# Reading a nanobody interface on the ribonuclease P protein

How does a binder cover a surface where charged and greasy side chains lie side by side? Burying nonpolar groups is favorable, but any polar group buried with them loses its water and needs a new partner. A largely helical face of the ribonuclease P protein component from Campylobacterota poses this problem to a nanobody.

Target sequence: MSGIKGDQIDEVYRKGRKFRSPYFTLFYLPHREGLHVSPVVSKKIAKKAVVRNLIKRRLRHLGRLYFSDGKIVVVAKRDLSGVEFQKLEEEFKKIVTKID

Starting nanobody: QVQLQESGGGLVQAGGSLRLSCVASGRTSGLKVMVWFRQAPGKERKFVAAISDKVTEYAESVKGRFTISRDNAKNTVHLQMNSLKPEDTAVYYCHSWDPKVKKDYWGKGTQVTVSS

This is the structural model for those sequences.
């Protein structure tokens, strides 16, 4: 199988464990070799690309902060640009607690 | 346990610069990411910058003016703050989270005051 990013996301959707929060849905697939964080933000969540990229950057950053390894897809449920960083941080910490 | 201690705060004129340091001590091997937050009087604590082994991230309000860096040999993280504005006035906190032991670590904070 080729190593394209879309294939990795589909694998995580199919095989990963699902966690819901008020702000996003996170799919986690164990992967000891490293950490791969794939944020997903649709145009229905935010119309402007600059806003979607801001949200993606925040979610990627949070994933890299709070997970030590794994393949992770983070799907935004709403426009997160106005949500305080610490509120998103708390949800990531809750998920990490459930994995171990 | 882990202890975080900030230093380098002070009073500076607008347009000036300060360099903050955060020294981590204790069992630091599980601390992959170090984060700076700041809290202005009467406001919620807000993200400023973060650093890990391969990623730096900045709040939009400080991008281009602040630079985060890390000295792993000394277990120290620095925040170089240039072109300071009165809006940057806050207590700056160093923070880390260890995903293995699931504990928050916070420094006591260092005051930065930027006068106009």
């Amino acid at each position: 199988m080729s190593g394209i990013k879309g294939d990795q996301i589909d694998e995580v959707y199919r095989k990963g464990r699902k966690f819901r929060s008020p702000y996003f849905t996170l799919f986690y697939l164990p992967h000891r070799e490293g950490l791969h964080v794939s944020p997903v933000v649709s145009k229905k969540i935010a119309k402007k690309a600059v806003v979607r990229n801001l949200i993606k950057r925040r979610l990627r950053h949070l994933g890299r902060l709070y997970f030590s390894d794994g393949k992770i897809v983070v799907v935004a449920k709403r426009d997160l640009s106005g949500v305080e960083f610490q509120k998103l941080e708390e949800e990531f910490k809750k998920i990490v607690t459930k994995i171990d | 346990q882990v202890q975080l201690q900030e230093s380098g705060g002070g009073l500076v004129q607008a347009g000036g610069s300060l360099r903050l340091s955060c020294v981590a001590s204790g069992r630091t091997s599980g601390l992959k990411v170090m984060v700076w937050f700041r809290q202005a009087p009467g406001k919620e604590r807000k993200f400023v910058a973060a650093i890990s082994d391969k990623v730096t991230e900045y709040a939009e309000s400080v991008k281009g003016r602040f630079t985060i860096s890390r000295d792993n040999a000394k277990n120290t993280v620095h925040l170089q703050m240039n072109s300071l504005k009165p809006e940057d006035t806050a207590v700056y906190y160093c923070h880390s989270w260890d995903p293995k032991v699931k504990k928050d670590y916070w420094g006591k904070g260092t005051q930065v005051t930027v006068s106009s």

Nothing here is measured: every structure is modelled, and each effect is judged from a computed assessment of the interface. Numbering runs sequentially along each chain and follows no antibody scheme.

At the start, the binder's CDR1 meets target L65 and S68, its CDR2 reaches R57 and H61, and its CDR3 lies against Y66, K93 and V96. Its framework residues F37 and F47 cover target F85. Each candidate changes the binder and is compared with the working design, the best so far.

## CDR1, CDR2 and the helix around target H61

V33T+E57K is predicted to impair binding severely. Binder V33 originally rests on target L65, while binder E57 forms a salt bridge with target R57. Lysine could turn that attraction into repulsion, but the candidate has no reliable pose in which to check.

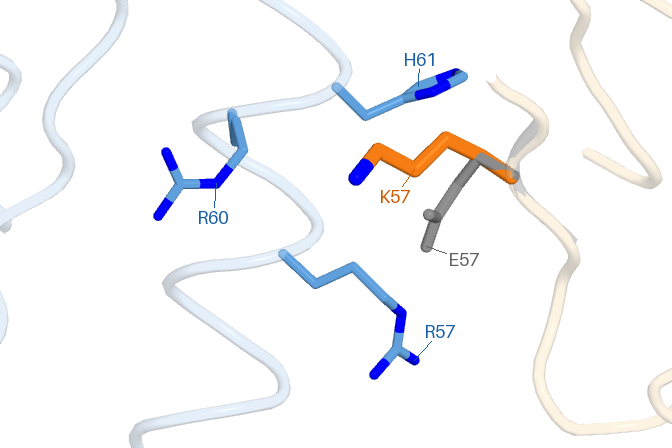
E57K, overlaid on the earlier pose near target R57, R60 and H61, with the old side chain gray, the new one orange and target residues blue. These views use one predicted model apiece and draw its polar contacts as dashes; some don't hold up in repeat predictions, and the text doesn't count them.

With K32S+V33K, the complex is predicted to be destabilized. The binder docks differently, and S32 lacks the lysine's hydrogen bond to the target S68 backbone. K33 bonds to the backbone of target R64 and F67 instead of covering L65, apparently a poor exchange.

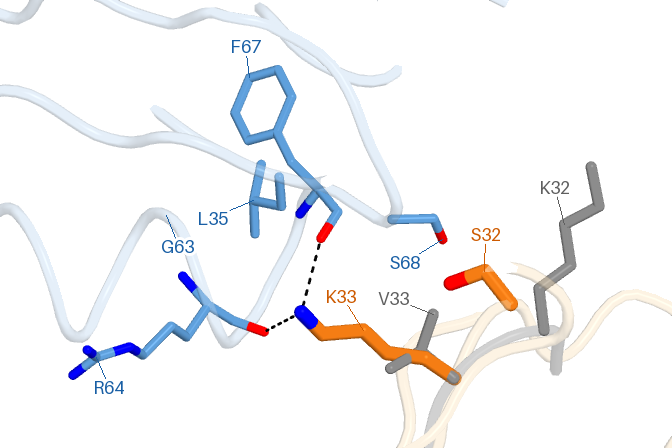
K32S+V33K near target R64, F67 and S68, with the old binder overlaid on the new pose.

V55I is predicted to improve binding. Valine only grazes target R64, whereas isoleucine packs against target R57 and H61, and its backbone hydrogen-bonds to H61. The extra carbon probably helps CDR2 settle onto the helix. This candidate becomes the working design.

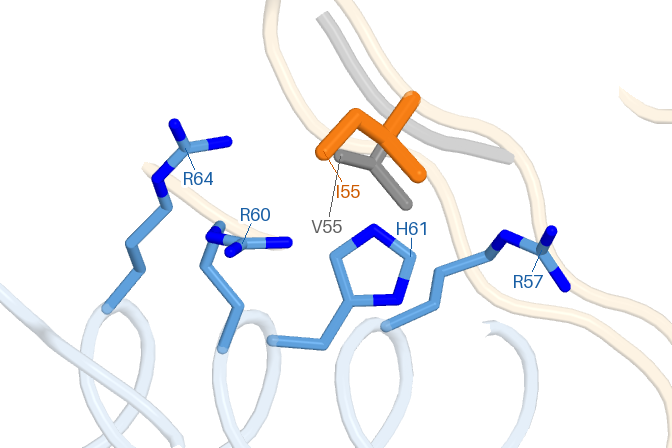
V55I near target R57, H61 and R64, with the old binder overlaid on the new pose.

## CDR2 and the CDR3 contact at target K93

S52N+W97T is predicted to destabilize the complex greatly. As the pose shifts, binder 52 trades hydrogen bonds with target H61 and R64 for bonds to the R64 and L65 backbone. Tryptophan spans target L65, Y66 and K93, but threonine reaches only K93, so lost coverage is a plausible cause.

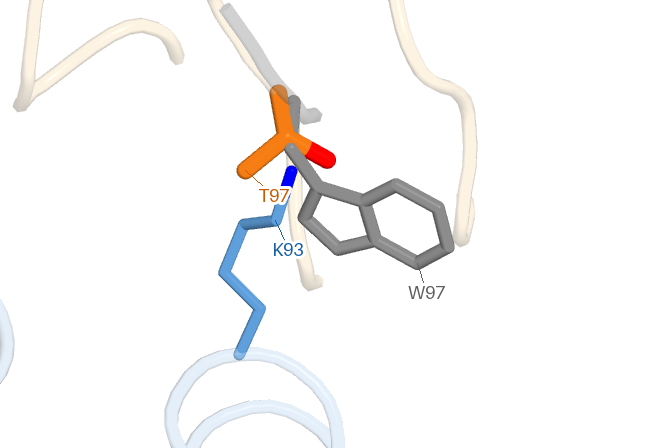
W97T beside target K93, with the old binder overlaid on the new pose.

For K54R+E57Y, the prediction is improved binding, and both changes carry forward. Binder 57 gives up a salt bridge, by now with target R58, to lay a ring against target H61 and F85. R54 brushes the target around R64 and F67, where lysine has no steady contact. Aromatic packing may outweigh the lost charge pair, though the pose shifts and neither change is tested alone.

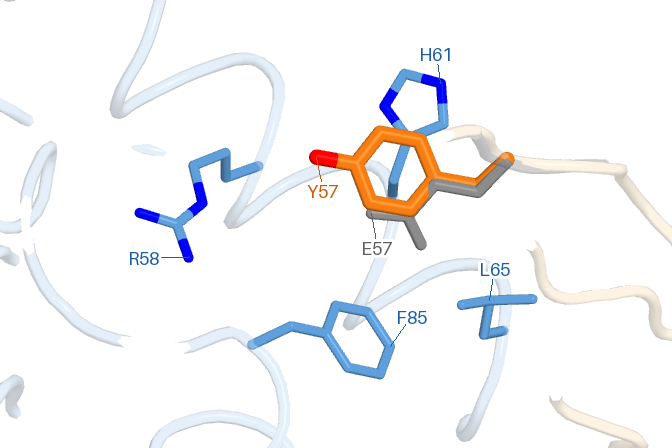
E57Y among target R58, H61, L65 and F85, with the old binder overlaid on the new pose.

R54N+W97F is predicted to impair binding sharply. Phenylalanine keeps tryptophan's contacts with target Y66, K93 and V96, but N54 loses the arginine's light touch. The binder shifts, and its F37 leaves target F85 and Q86. Arginine may be helping to set the docking position.

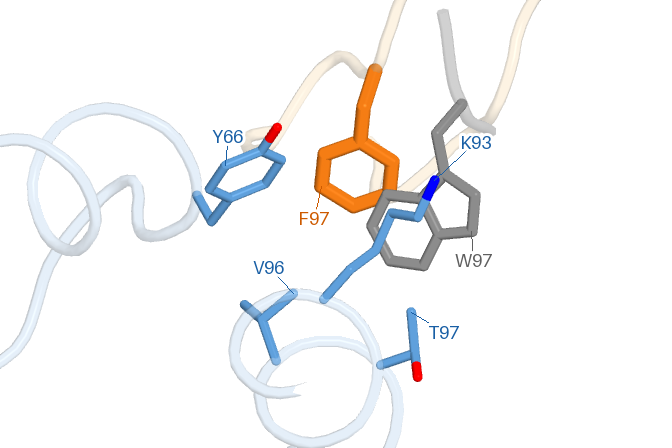
W97F beside target Y66, K93, V96 and T97.

A large destabilization is predicted for S52V+R54M. V52 packs on target H61 but has no side-chain hydrogen-bonding group, and M54 finds no steady partner. The pose again moves, taking binder F37 off target F85 and Q86, which suggests that polar groups help align this loop.

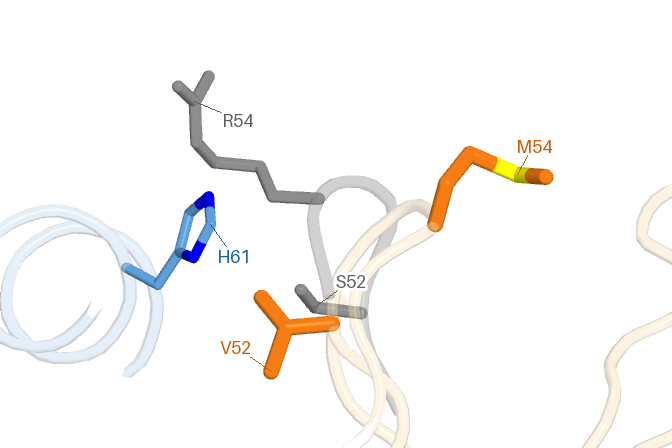
S52V+R54M near target H61, with the old binder overlaid on the new pose.

W97L alone is predicted to impair binding greatly. Leucine keeps target K93 but loses Y66 and V96, and binder F37 parts from target F85. A branched aliphatic group seems a poor substitute for a broad, flat ring.

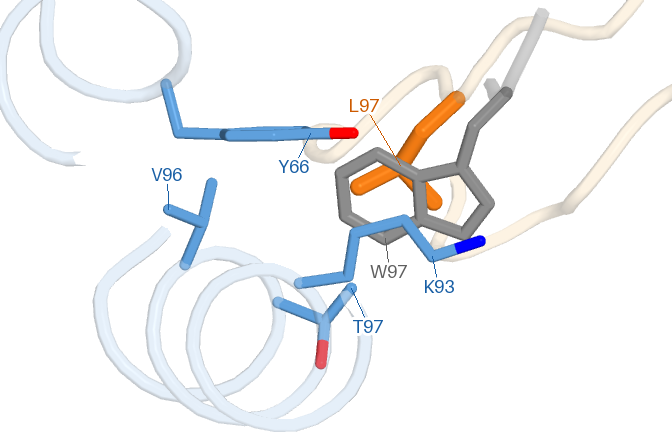
W97L beside target Y66, K93, V96 and T97.

S52N+W97F is predicted to stabilize the complex greatly, and the working design takes both changes. Where serine only brushes the target, N52 hydrogen-bonds to the backbone of R64 and L65 and packs on L65. F97 lies against target K93 and T97, leaving Y66 and V96.

Both changes appear earlier in unfavorable pairs, so context matters. Asparagine's amide may anchor CDR2, provided that R54 is present and position 97 keeps a ring.

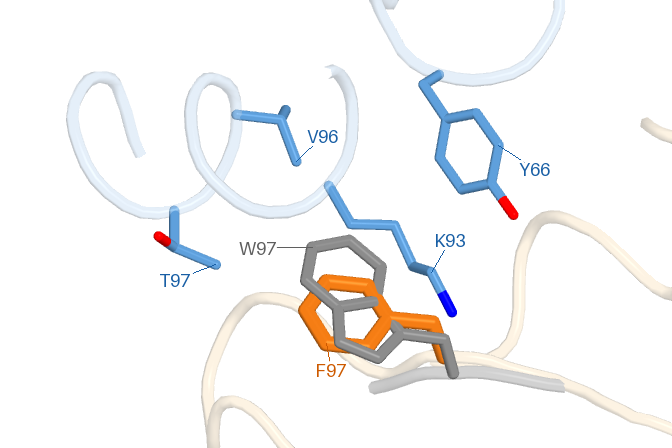
W97F, paired here with S52N, beside target Y66, K93, V96 and T97.

## Side chains facing target H61, L65 and T97

I55T+F97L is predicted to impair binding markedly. Isoleucine covers target H61, R64 and L65, while the smaller, polar threonine keeps only L65. L97 retains the ring's partners, so thinner packing at 55 is the more visible loss, though both changes may contribute.

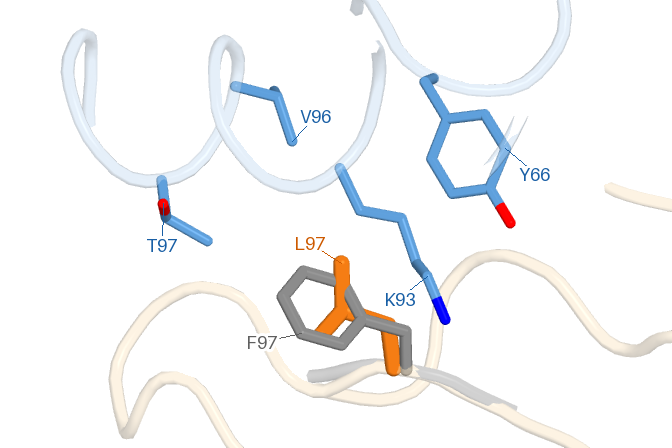
F97L beside target Y66, K93, V96 and T97.

Y57H+F97Y is predicted to destabilize the complex severely, and no dependable pose emerges. The original rings pack on target H61 and F85 and on K93 and T97, respectively. Both replacements are aromatic but more polar, which may suit these contacts poorly.

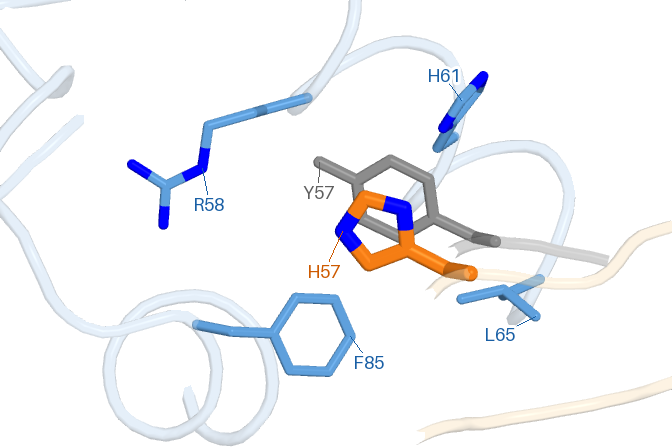
Y57H near target R58, H61, L65 and F85.

With I55T+K100T, binding is predicted to be impaired. T55 keeps target R64 and L65 but loses H61, and T100 gives up the lysine's faint contact with target D100. Reduced coverage of the helix is again a likely cost.

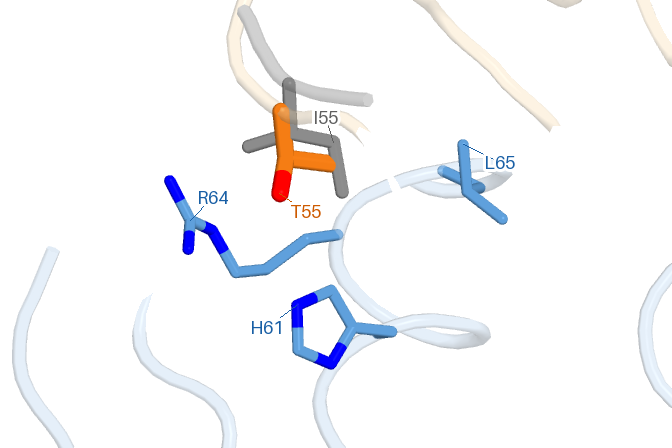
I55T beside target H61, R64 and L65.

Y57R by itself is predicted to impair binding heavily. Arginine still touches target H61, but it abandons F85 and brings positive charge close to target R58. Lost ring packing and repulsion probably act together.

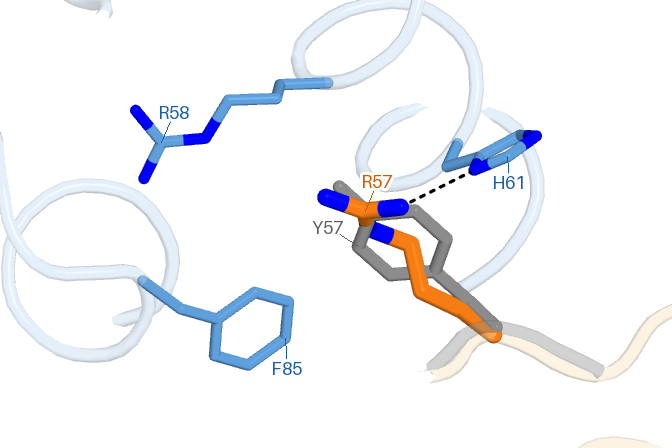
Y57R near target R58, H61 and F85.

R54N+Y57A is predicted to destabilize the complex substantially. In the working design, R54 now hydrogen-bonds to the backbone of target R64 and F67, which the shorter asparagine fails to do. A57 keeps target H61 but not F85. Neighboring N52 and I55 also lose contacts, suggesting that CDR2 grips as a unit.

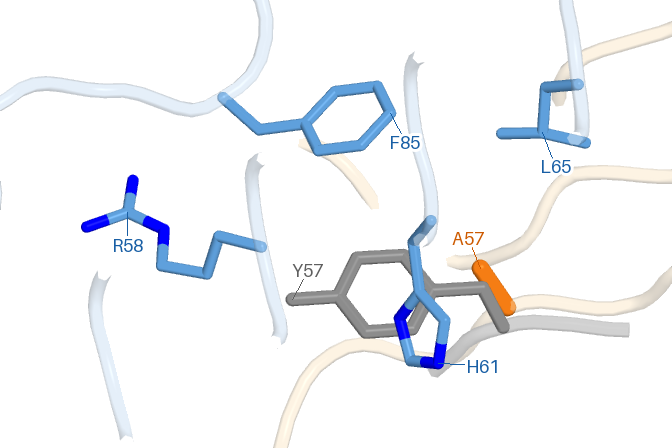
Y57A near target R58, H61, L65 and F85.

I51L is predicted to leave binding essentially unchanged and is not carried forward. Both isomers only skim target L65, so the position of the branch seems to matter little.

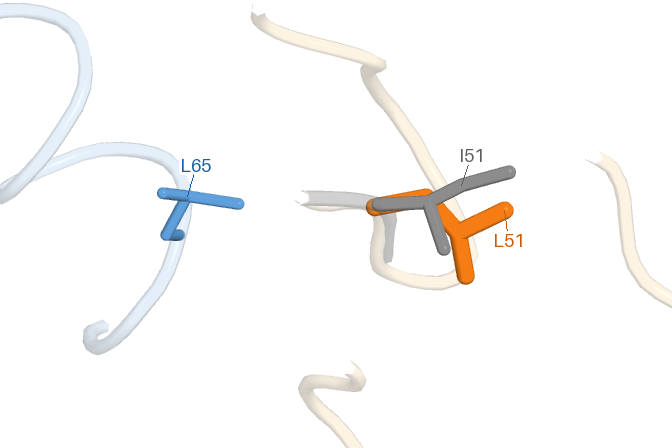
I51L near target L65.

On its own, F97L is predicted to impair binding. Leucine meets the same target residues, K93 and T97, so the local contacts do not explain the result. Farther away, binder K46 stops packing on target E84. The predicted loss is smaller than for I55T+F97L, implying that I55T adds a cost of its own.

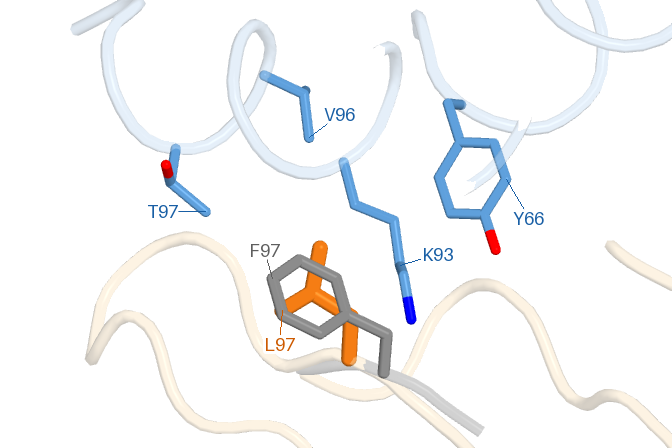
The single change F97L beside target Y66, K93, V96 and T97.

For Y57I+F97I, a strong destabilization is predicted. Both isoleucines keep the rings' partners, and I57 even adds target L65. Binder R54 trades its bond to the target R64 backbone for one to S68. These contacts hardly explain so large a loss, but flat faces may fit better than branched ones.

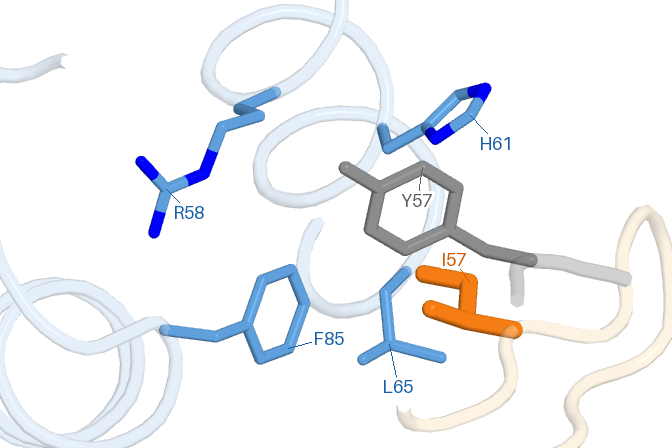
Y57I among target R58, H61, L65 and F85.

## The flanking positions of CDR2 and CDR3

R54G+P99A is predicted to impair binding greatly. Glycine removes the hydrogen bonds to the target R64 and F67 backbone, while alanine loses proline's packing on target V96. Both changes also add backbone flexibility, which may loosen the loops.

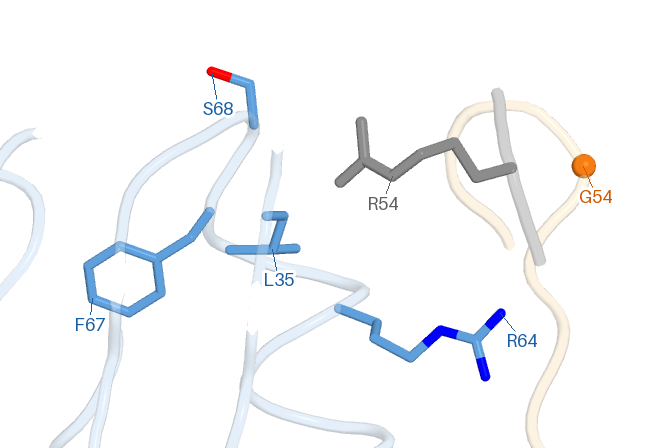
R54G near target L35, R64, F67 and S68.

H95D+F97M is predicted to destabilize the complex sharply. D95 replaces histidine's hydrogen bond to target K93 with a salt bridge, but also sits close to the negative target E89. M97 keeps target K93 and T97 without a rigid ring. Repulsion, poorer shape or both could outweigh the new charge pair.

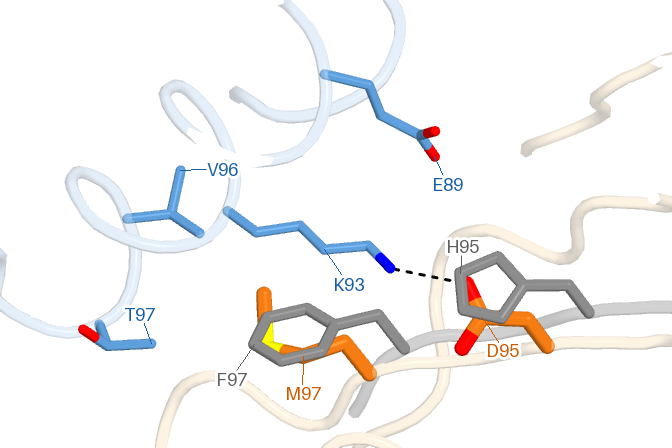
H95D+F97M near target E89, K93, V96 and T97.

## The interface as a whole

The best design carries S52N+K54R+V55I+E57Y+W97F. Its modelled interface is confident, and it is predicted to bind far better than the starting nanobody.

Final sequence: QVQLQESGGGLVQAGGSLRLSCVASGRTSGLKVMVWFRQAPGKERKFVAAINDRITYYAESVKGRFTISRDNAKNTVHLQMNSLKPEDTAVYYCHSFDPKVKKDYWGKGTQVTVSS

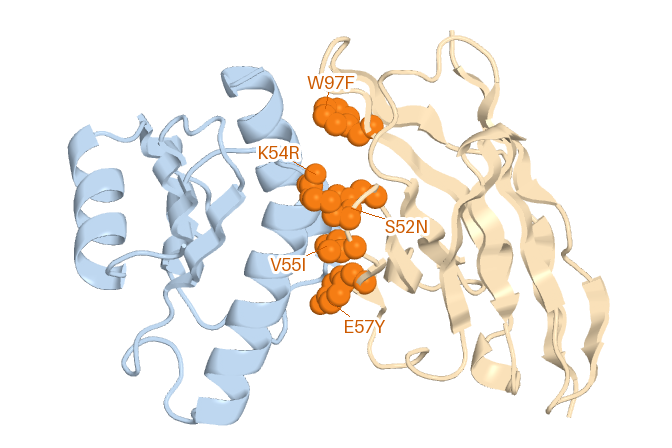
The final complex, with the target pale blue, the binder pale orange and side chains that differ from the start shown as orange spheres.

In CDR2, the predictions favor isoleucine at 55 against target H61, R64 and L65, and tyrosine at 57 across target H61 and F85. They also favor hydrogen-bond donors that reach the backbone of target R64, L65 and F67: asparagine at 52 and arginine at 54, though neither is tested alone.

In CDR3, they favor phenylalanine at 97 against target K93 and T97, flanked by H95 bonding to K93 and P99 resting on V96. The binder's V33 on target L65 and Y66, its F47 on F85, and its salt bridges from K46 to E84 and D104 to K93 complete the main contacts.

The predictions argue against positive charge at binder 57, aliphatic replacements for either ring, a smaller polar residue at 55, and giving up arginine at 54. An acid at 95 is also suspect, because a charge has to suit all its neighbors on this mixed surface.